Designing a minibinder against a bacterial iron-sulfur cluster carrier protein

The surface this binder covers on the bacterial iron-sulfur cluster carrier protein consists of a helix, the exposed edge of a neighbouring strand, the loop joining them, and a short stretch near the N-terminus. All structures and binding outcomes here come from prediction, and none has been measured.

Target sequence: MASDNEANLLPTPDQIESALEGVLDPELGVNIVALGLIYGIEVSPEGIVQLRMTMTTPACPLRTYLARQIAMQLSRIGGITGLRIEWVWDPPWTPEKMRPTARQQLGFPA

Starting binder, 80 residues: MKKLIKLLKALGINPALFIRVMRKSKNIKSDPDDKNGYYIYSMGLVMIEYLKLRAKYAKDGKKKRLLKELLKEIDKEFFQ

Predicted structure:
């Protein structure tokens, strides 16, 4: 079936999340997954990735910069035809959303 | 198309997957304006941008030439 073949060409949400570990917050030097900025990842049958995410610090230039870095990183996986990044602010980000190792690296309580 | 495939292979890029993405992303309009709370990217265009950066910063003259030829063939095959 053509749809089955196209589904096999698509990256999984886990593969996308792993690739996103290559994208660093430029202020903190910690990857955006470890910071807990990714709230949701979906992949459509057409290969469009829907990414719901937030920021630790709101800034229009930083969002544009980070979105471009995400797009560049995901373009290297193959199979993705489009990317939609939706910025979400509810629930608000807090340091508790970080992975424990990132919290330790940044000097937050475990 | 044969020259495009040859160049993609020489640069370690899966030709079938690349061509599929280029064809399917063609109708996706990039929207860098987040007035609706989101950004939209056509991944075919992002792949081309990435290749342009690779060509700009390539230290190996042979690889740089292959990337420039690839970009020319992409333009020919997908943008006329």
């Amino acid at each position: 079936m053509a749809s089955d073949n196209e589904a096999n060409l698509l990256p999984t949400p886990d593969q996308i999340e792993s690739a996103l570990e290559g994208v660093l917050d430029p202020e903190l030097g910690v990857n955006i997954v470890a910071l807990g900025l990714i709230y949701g990842i979906e992949v459509s049958p057409e290969g469009i990735v829907q990414l719901r995410m937030t920021m630790t610090t709101p800034a229009c230039p930083l969002r544009t910069y980070l979105a471009r870095q995400i797009a560049m990183q995901l373009s290297r996986i193959g199979g993705i035809t489009g990317l939609r990044i939706e910025w979400v602010w509810d629930p608000p980000w807090t340091p508790e959303k970080m992975r424990p190792t990132a919290r330790q690296q940044l000097g937050f309580p475990a | 198309m044969k020259k495009l495939i040859k160049l993609l292979k020489a640069l370690g890029i899966n030709p079938a997957l690349f061509i599929r993405v280029m064809r399917k992303s063609k109708n996706i309009k990039s929207d860098p304006d987040d007035k609706n709370g989101y950004y939209i990217y056509s991944m075919g265009l992002v792949m081309i941008e990435y290749l342009k950066l690779r060509a700009k910063y390539a230290k190996d003259g042979k690889k740089k030439r292959l990337l420039k030829e690839l970009l020319k063939e992409i333009d020919k095959e997908f943008f006329q």

The binder's first strand pairs with the target's edge strand, Y39 and Y41 making backbone hydrogen bonds to target I85 and L83. Its third helix sets M43, V46 and Y50 against the target helix, while its second covers the target's G78–T81 loop and reaches E6 and L9. Every mutation is in the binder, and each design is compared with the best so far, called the reference.

The first design, L17→T, K24→R, L45→E and M47→L, is a poorer predicted binder. R24 keeps the lysine's salt bridge to target E6, L47 settles against target S75, and position 45 stays clear of the interface. The smaller T17 loses target L9 and G79, so reduced nonpolar cover is a plausible cause.

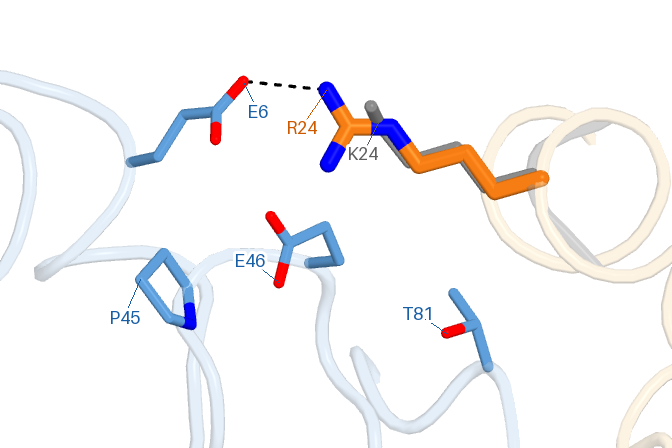
K24→R near target E6 and T81, with the old side chain gray, the new one orange and target residues blue. These views use one predicted model apiece and draw its polar contacts as dashes; the discussion ignores those that don't recur across predictions.

M43→L with V46→A gives a large predicted loss. No reliable complex emerges, so only the old contacts can guide us. M43 lies among target L74, S75 and I80–G82, and V46 covers target A71, M72 and S75. Branching one side chain and shortening the other probably spoils this central fit.

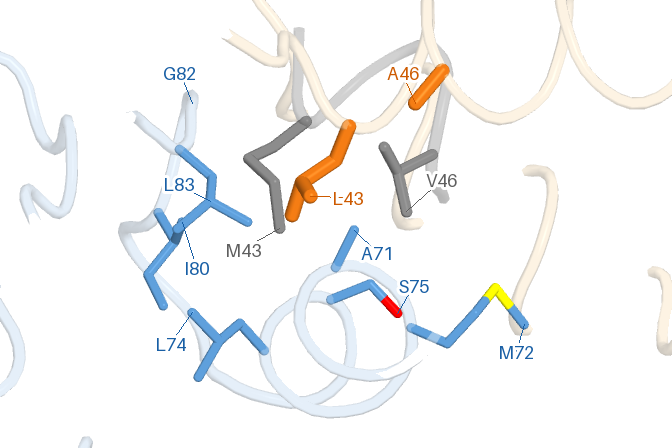
M43→L and V46→A with target A71, M72, L74, S75 and I80.

Combining G37→I, Y39→F, Y41→L and M47→H ranks far lower, and the binder cannot be placed with confidence. Three mutations fall where it pairs with the target strand. Among other changes, they remove Y39's hydrogen bond to target T64 and the ring lying over target A67, A71 and L83.

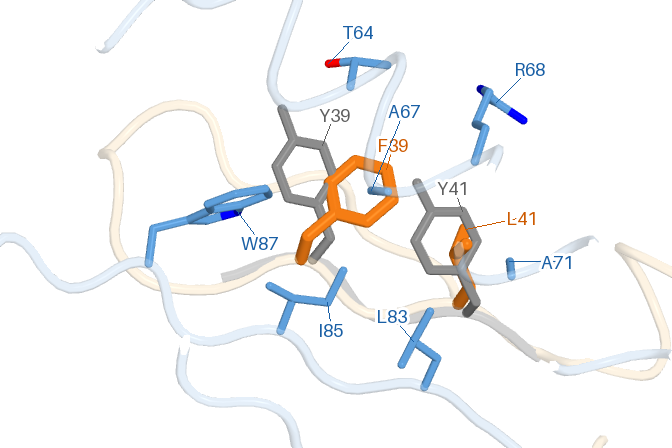
Y39→F and Y41→L with target T64, A67, A71 and L83.

G37→H with Y39→R is computed to be unfavorable. The backbone hydrogen bonds survive, and R39 still bonds to target T64, but it leaves target A67 and W87. A charged chain seems a poor substitute against those nonpolar groups.

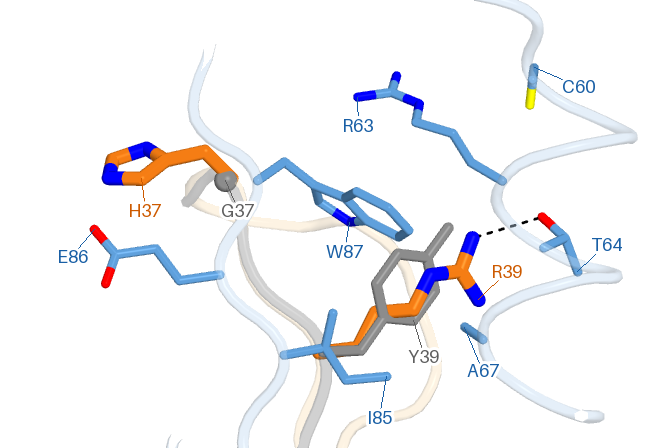
Y39→R and G37→H with target T64, A67, I85 and W87.

I28→G and Y41→T together make a much poorer predicted binder, with no trustworthy docking. In the reference, I28 touches target I48 and T81, and Y41 spans the target's helix and strand. Both replacements are smaller and would presumably leave gaps.

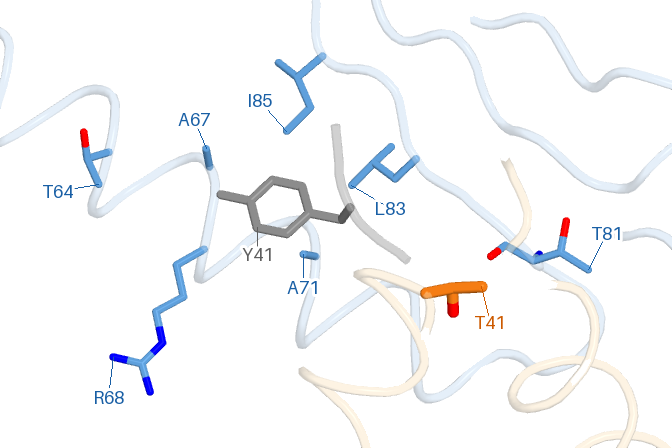
Y41→T laid onto the earlier design's pose, with target A67, A71 and L83.

The design with L17→F, V21→L, D34→T and Y50→S ranks far lower. Despite their size, F17 keeps only target G78 and L21 merely grazes the target loop. T34 drops the salt bridge to target R63, and S50 hardly reaches target M72. The interface thins in several places at once.

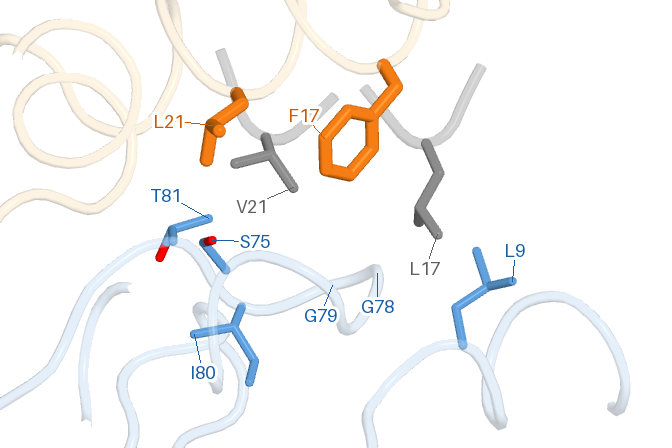
L17→F and V21→L with target L9, G78, G79 and I80.

A16→R with Y39→I brings a predicted gain and becomes the reference. R16 reaches target N5, where alanine had no lasting contact, and binder D34 adds a hydrogen bond to target W87. I39 sheds the tyrosine's side-chain contacts but keeps the backbone bond to target I85. Isoleucine favors strands and may steady that pairing, though R16 could equally be responsible.

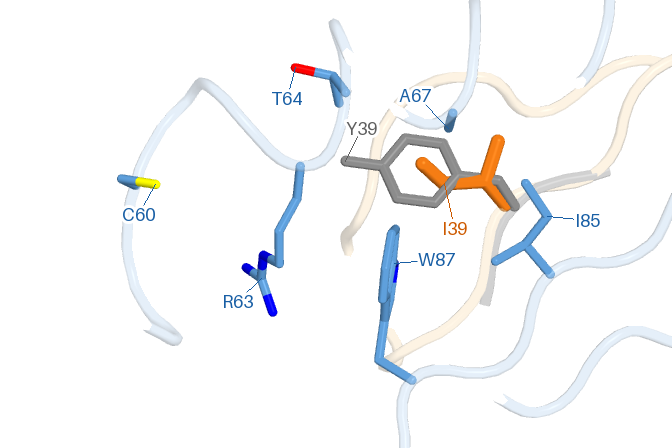
Y39→I with target T64, A67, I85 and W87.

The set D34→Y, G37→F, M43→I and E49→Y is computed to be strongly unfavorable, and its placement is uncertain. It introduces three bulky rings, removes the charge that pairs with target R63, and again puts a branched residue where methionine's flexible chain fits between the target's helix and loop.

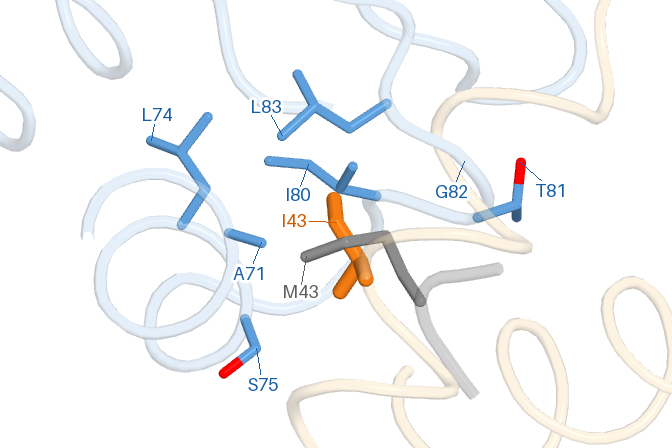
M43→I laid onto the earlier design's pose, with target L74, S75, I80 and L83.

R16→N and Y50→L produce a predicted loss. N16 no longer reaches target N5, and L50 only brushes target M72 and R76, which the tyrosine covered. Both positions appear to need reach.

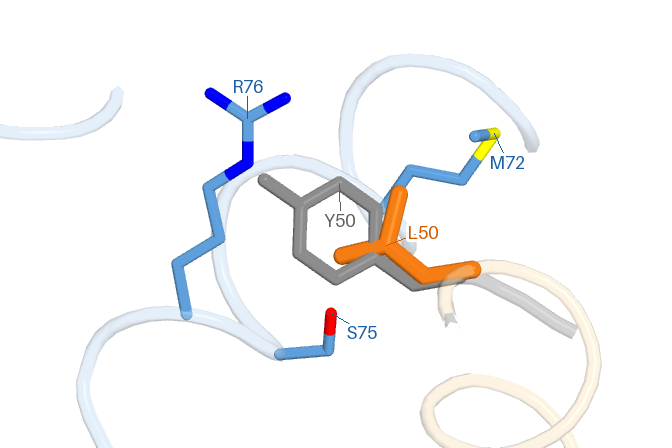
Y50→L with target M72, S75 and R76.

With L17→I, K24→L, Y41→F and Y50→R, the design is a better predicted binder, and all four are carried forward. I17 and L24 preserve their predecessors' contacts. F41 gives up a hydrogen bond to the backbone of target R68, but rests against that residue and keeps the other ring contacts. R50 covers target M72 and R76 and adds a hydrogen bond to target S75, which may offset having a like charge near R76. Binder R20 also trades its salt bridge with target E6 for a bond to the backbone of target P45.

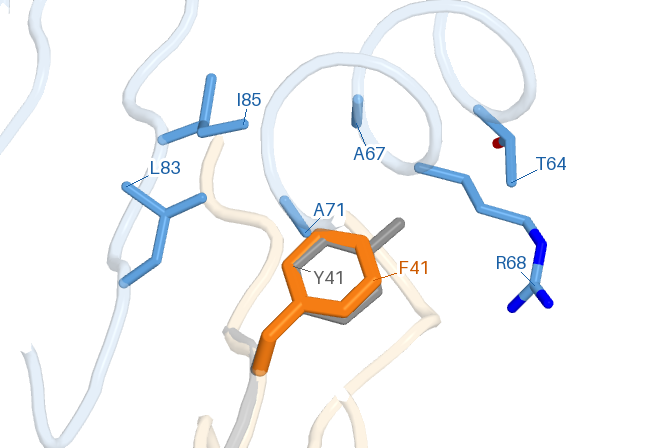
Y41→F with target A67, R68, A71 and L83.

R20→Q, G44→L, E49→L and L53→A cause a large predicted loss, leaving no dependable model of the complex. R20 had contacted target L9 and P45, and E49 had paired with target R68. Losing these could matter, as could crowding from a leucine at 44, close to target T81.

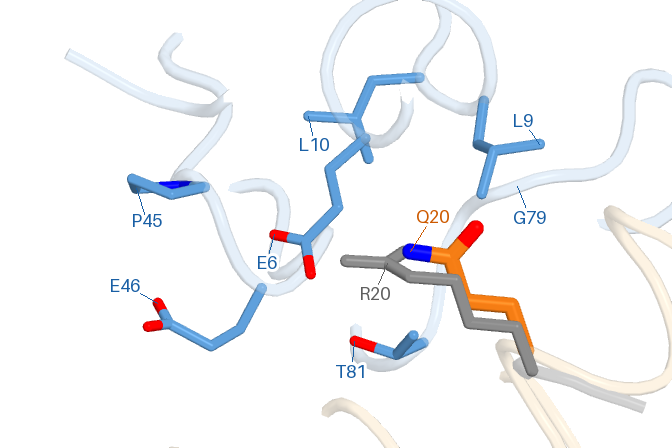
R20→Q laid onto the earlier design's pose, with target E6, L9 and P45.

D34→A with Y38→P ranks about level, so the reference stays. P38 touches target R84 as the tyrosine did. The salt bridge to target R63 and binder G37's backbone bond to target W87 disappear, while binder D33 pairs with target R68, perhaps in compensation.

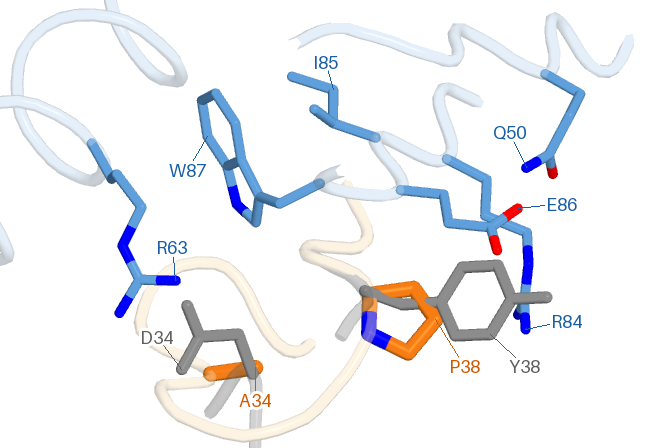
Y38→P and D34→A with target R63, R84 and W87.

L24→K with D34→L ranks lower. K24 still touches target T81, L34 leans on target R63 without pairing with its charge, and binder R20 returns from target P45 to E6. Since the previous design tolerates losing the R63 salt bridge, that alone is an unconvincing explanation.

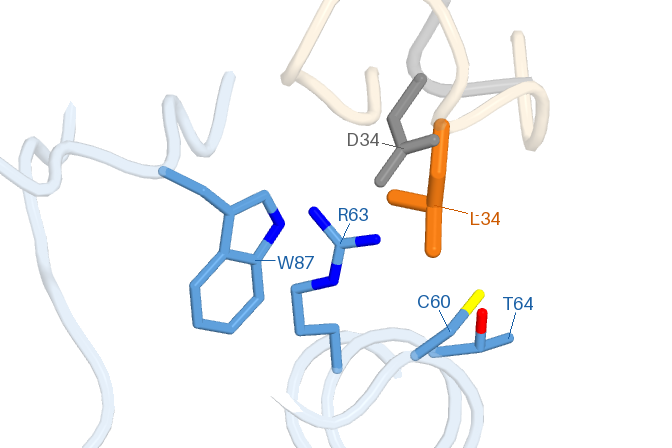
D34→L with target R63, T64 and W87.

The combination I17→S, Y38→S, I39→Y and I40→T is a poorer predicted binder. S17 bonds to the backbone of target G79, and Y39 regains target T64. However, S17 leaves target L9, positions 38 and 40 largely release target R84, and binder M43 loses target A71 and L83. The new hydrogen bonds apparently do not repay the lost packing.

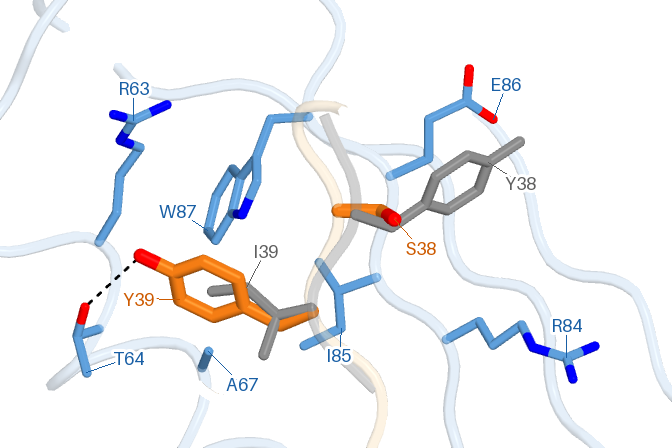
I39→Y and Y38→S with target T64, A67, R84 and W87.

R16→S, I17→V, L24→M and I39→K are computed to be strongly unfavorable. M24 adds target E46, and K39 bonds to target T64 while leaving W87. Binder positions 16, 17 and 20 all lose target L9, which suggests that the second helix has loosened its hold.

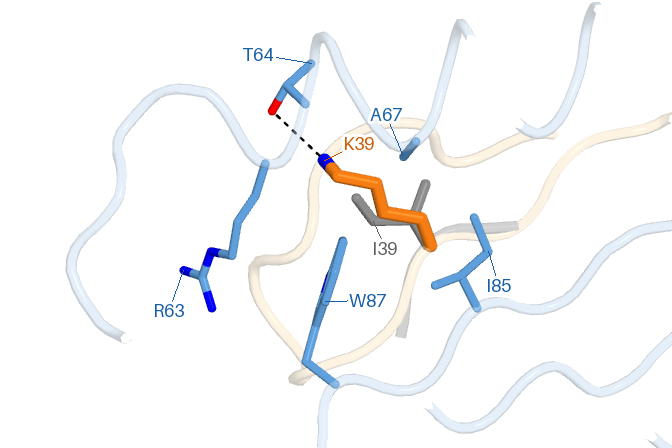
I39→K with target T64, A67 and W87.

The design carrying P32→T, Y38→P, S42→N and M47→I ranks higher and becomes the reference. T32 makes a new hydrogen bond to target R68, I47 sits more fully against target S75, and binder R50 adds a bond to that serine's backbone. N42 remains marginal. P38 keeps target R84, and binder G37's bond to target W87 again goes. The added contacts along the target helix are the likeliest source of the gain.

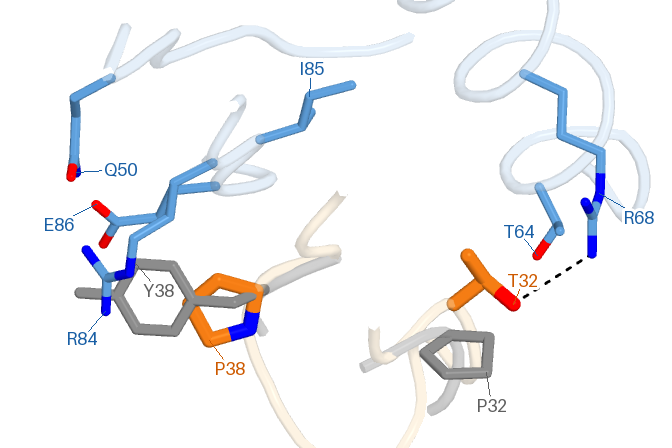
Y38→P and P32→T with target R68, R84 and E86.

I39→L with F41→Q gives a large predicted loss. Both backbone bonds remain, but L39 loses target W87, and Q41 retains only A71 of the ring's target contacts. Strand pairing seems insufficient without nonpolar side chains filling the space beside it.

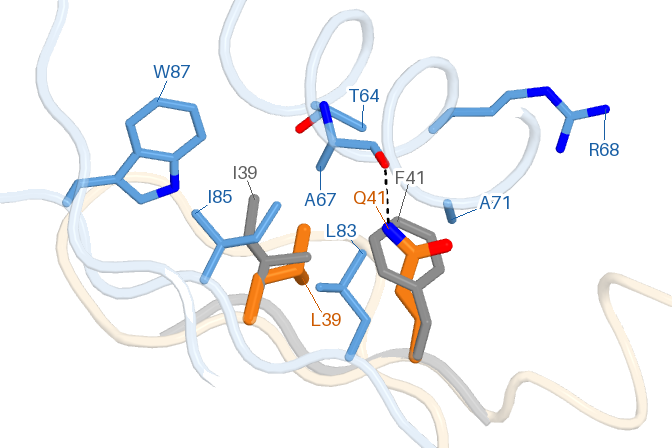
F41→Q and I39→L with target A67, A71, L83 and W87.

The best design overall is therefore the one that introduces T32, P38, N42 and I47, on top of R16, I17, L24, I39, F41 and R50. It ranks far higher than the start, and its interface is confidently predicted.

Final sequence: MKKLIKLLKALGINPRIFIRVMRLSKNIKSDTDDKNGPIIFNMGLVIIERLKLRAKYAKDGKKKRLLKELLKEIDKEFFQ

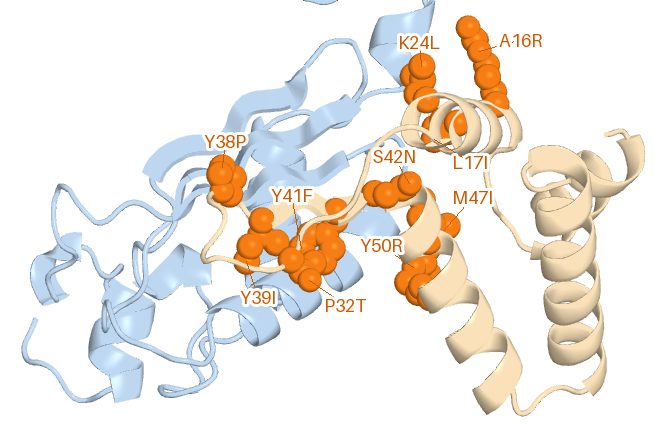
The whole final complex, with the target pale blue, the binder pale orange and side chains that differ from the start as orange spheres.

The predictions favor a binder that extends the target's sheet at L83 and I85 and fills the adjoining surface with nonpolar side chains. That means isoleucine at binder position 39, an aromatic ring at 41 over target A67, A71 and L83, and methionine at 43, with V46 alongside. Around this core, they favor leucine or isoleucine at 17 and long side chains at 16 and 20 to cover target L9. At 50 they favor a long residue that can hydrogen bond, such as arginine against target M72, S75 and R76. A polar residue at 32 may help by engaging target R68, whereas the salt bridge to target R63 looks negotiable.

The changes to avoid are a positive charge at 39, a non-aromatic residue at 41, branching at 43, and shortening at 16, 17 or 50. Every design changes several residues, so these preferences are inferred from recurring patterns, with no single mutation tested alone.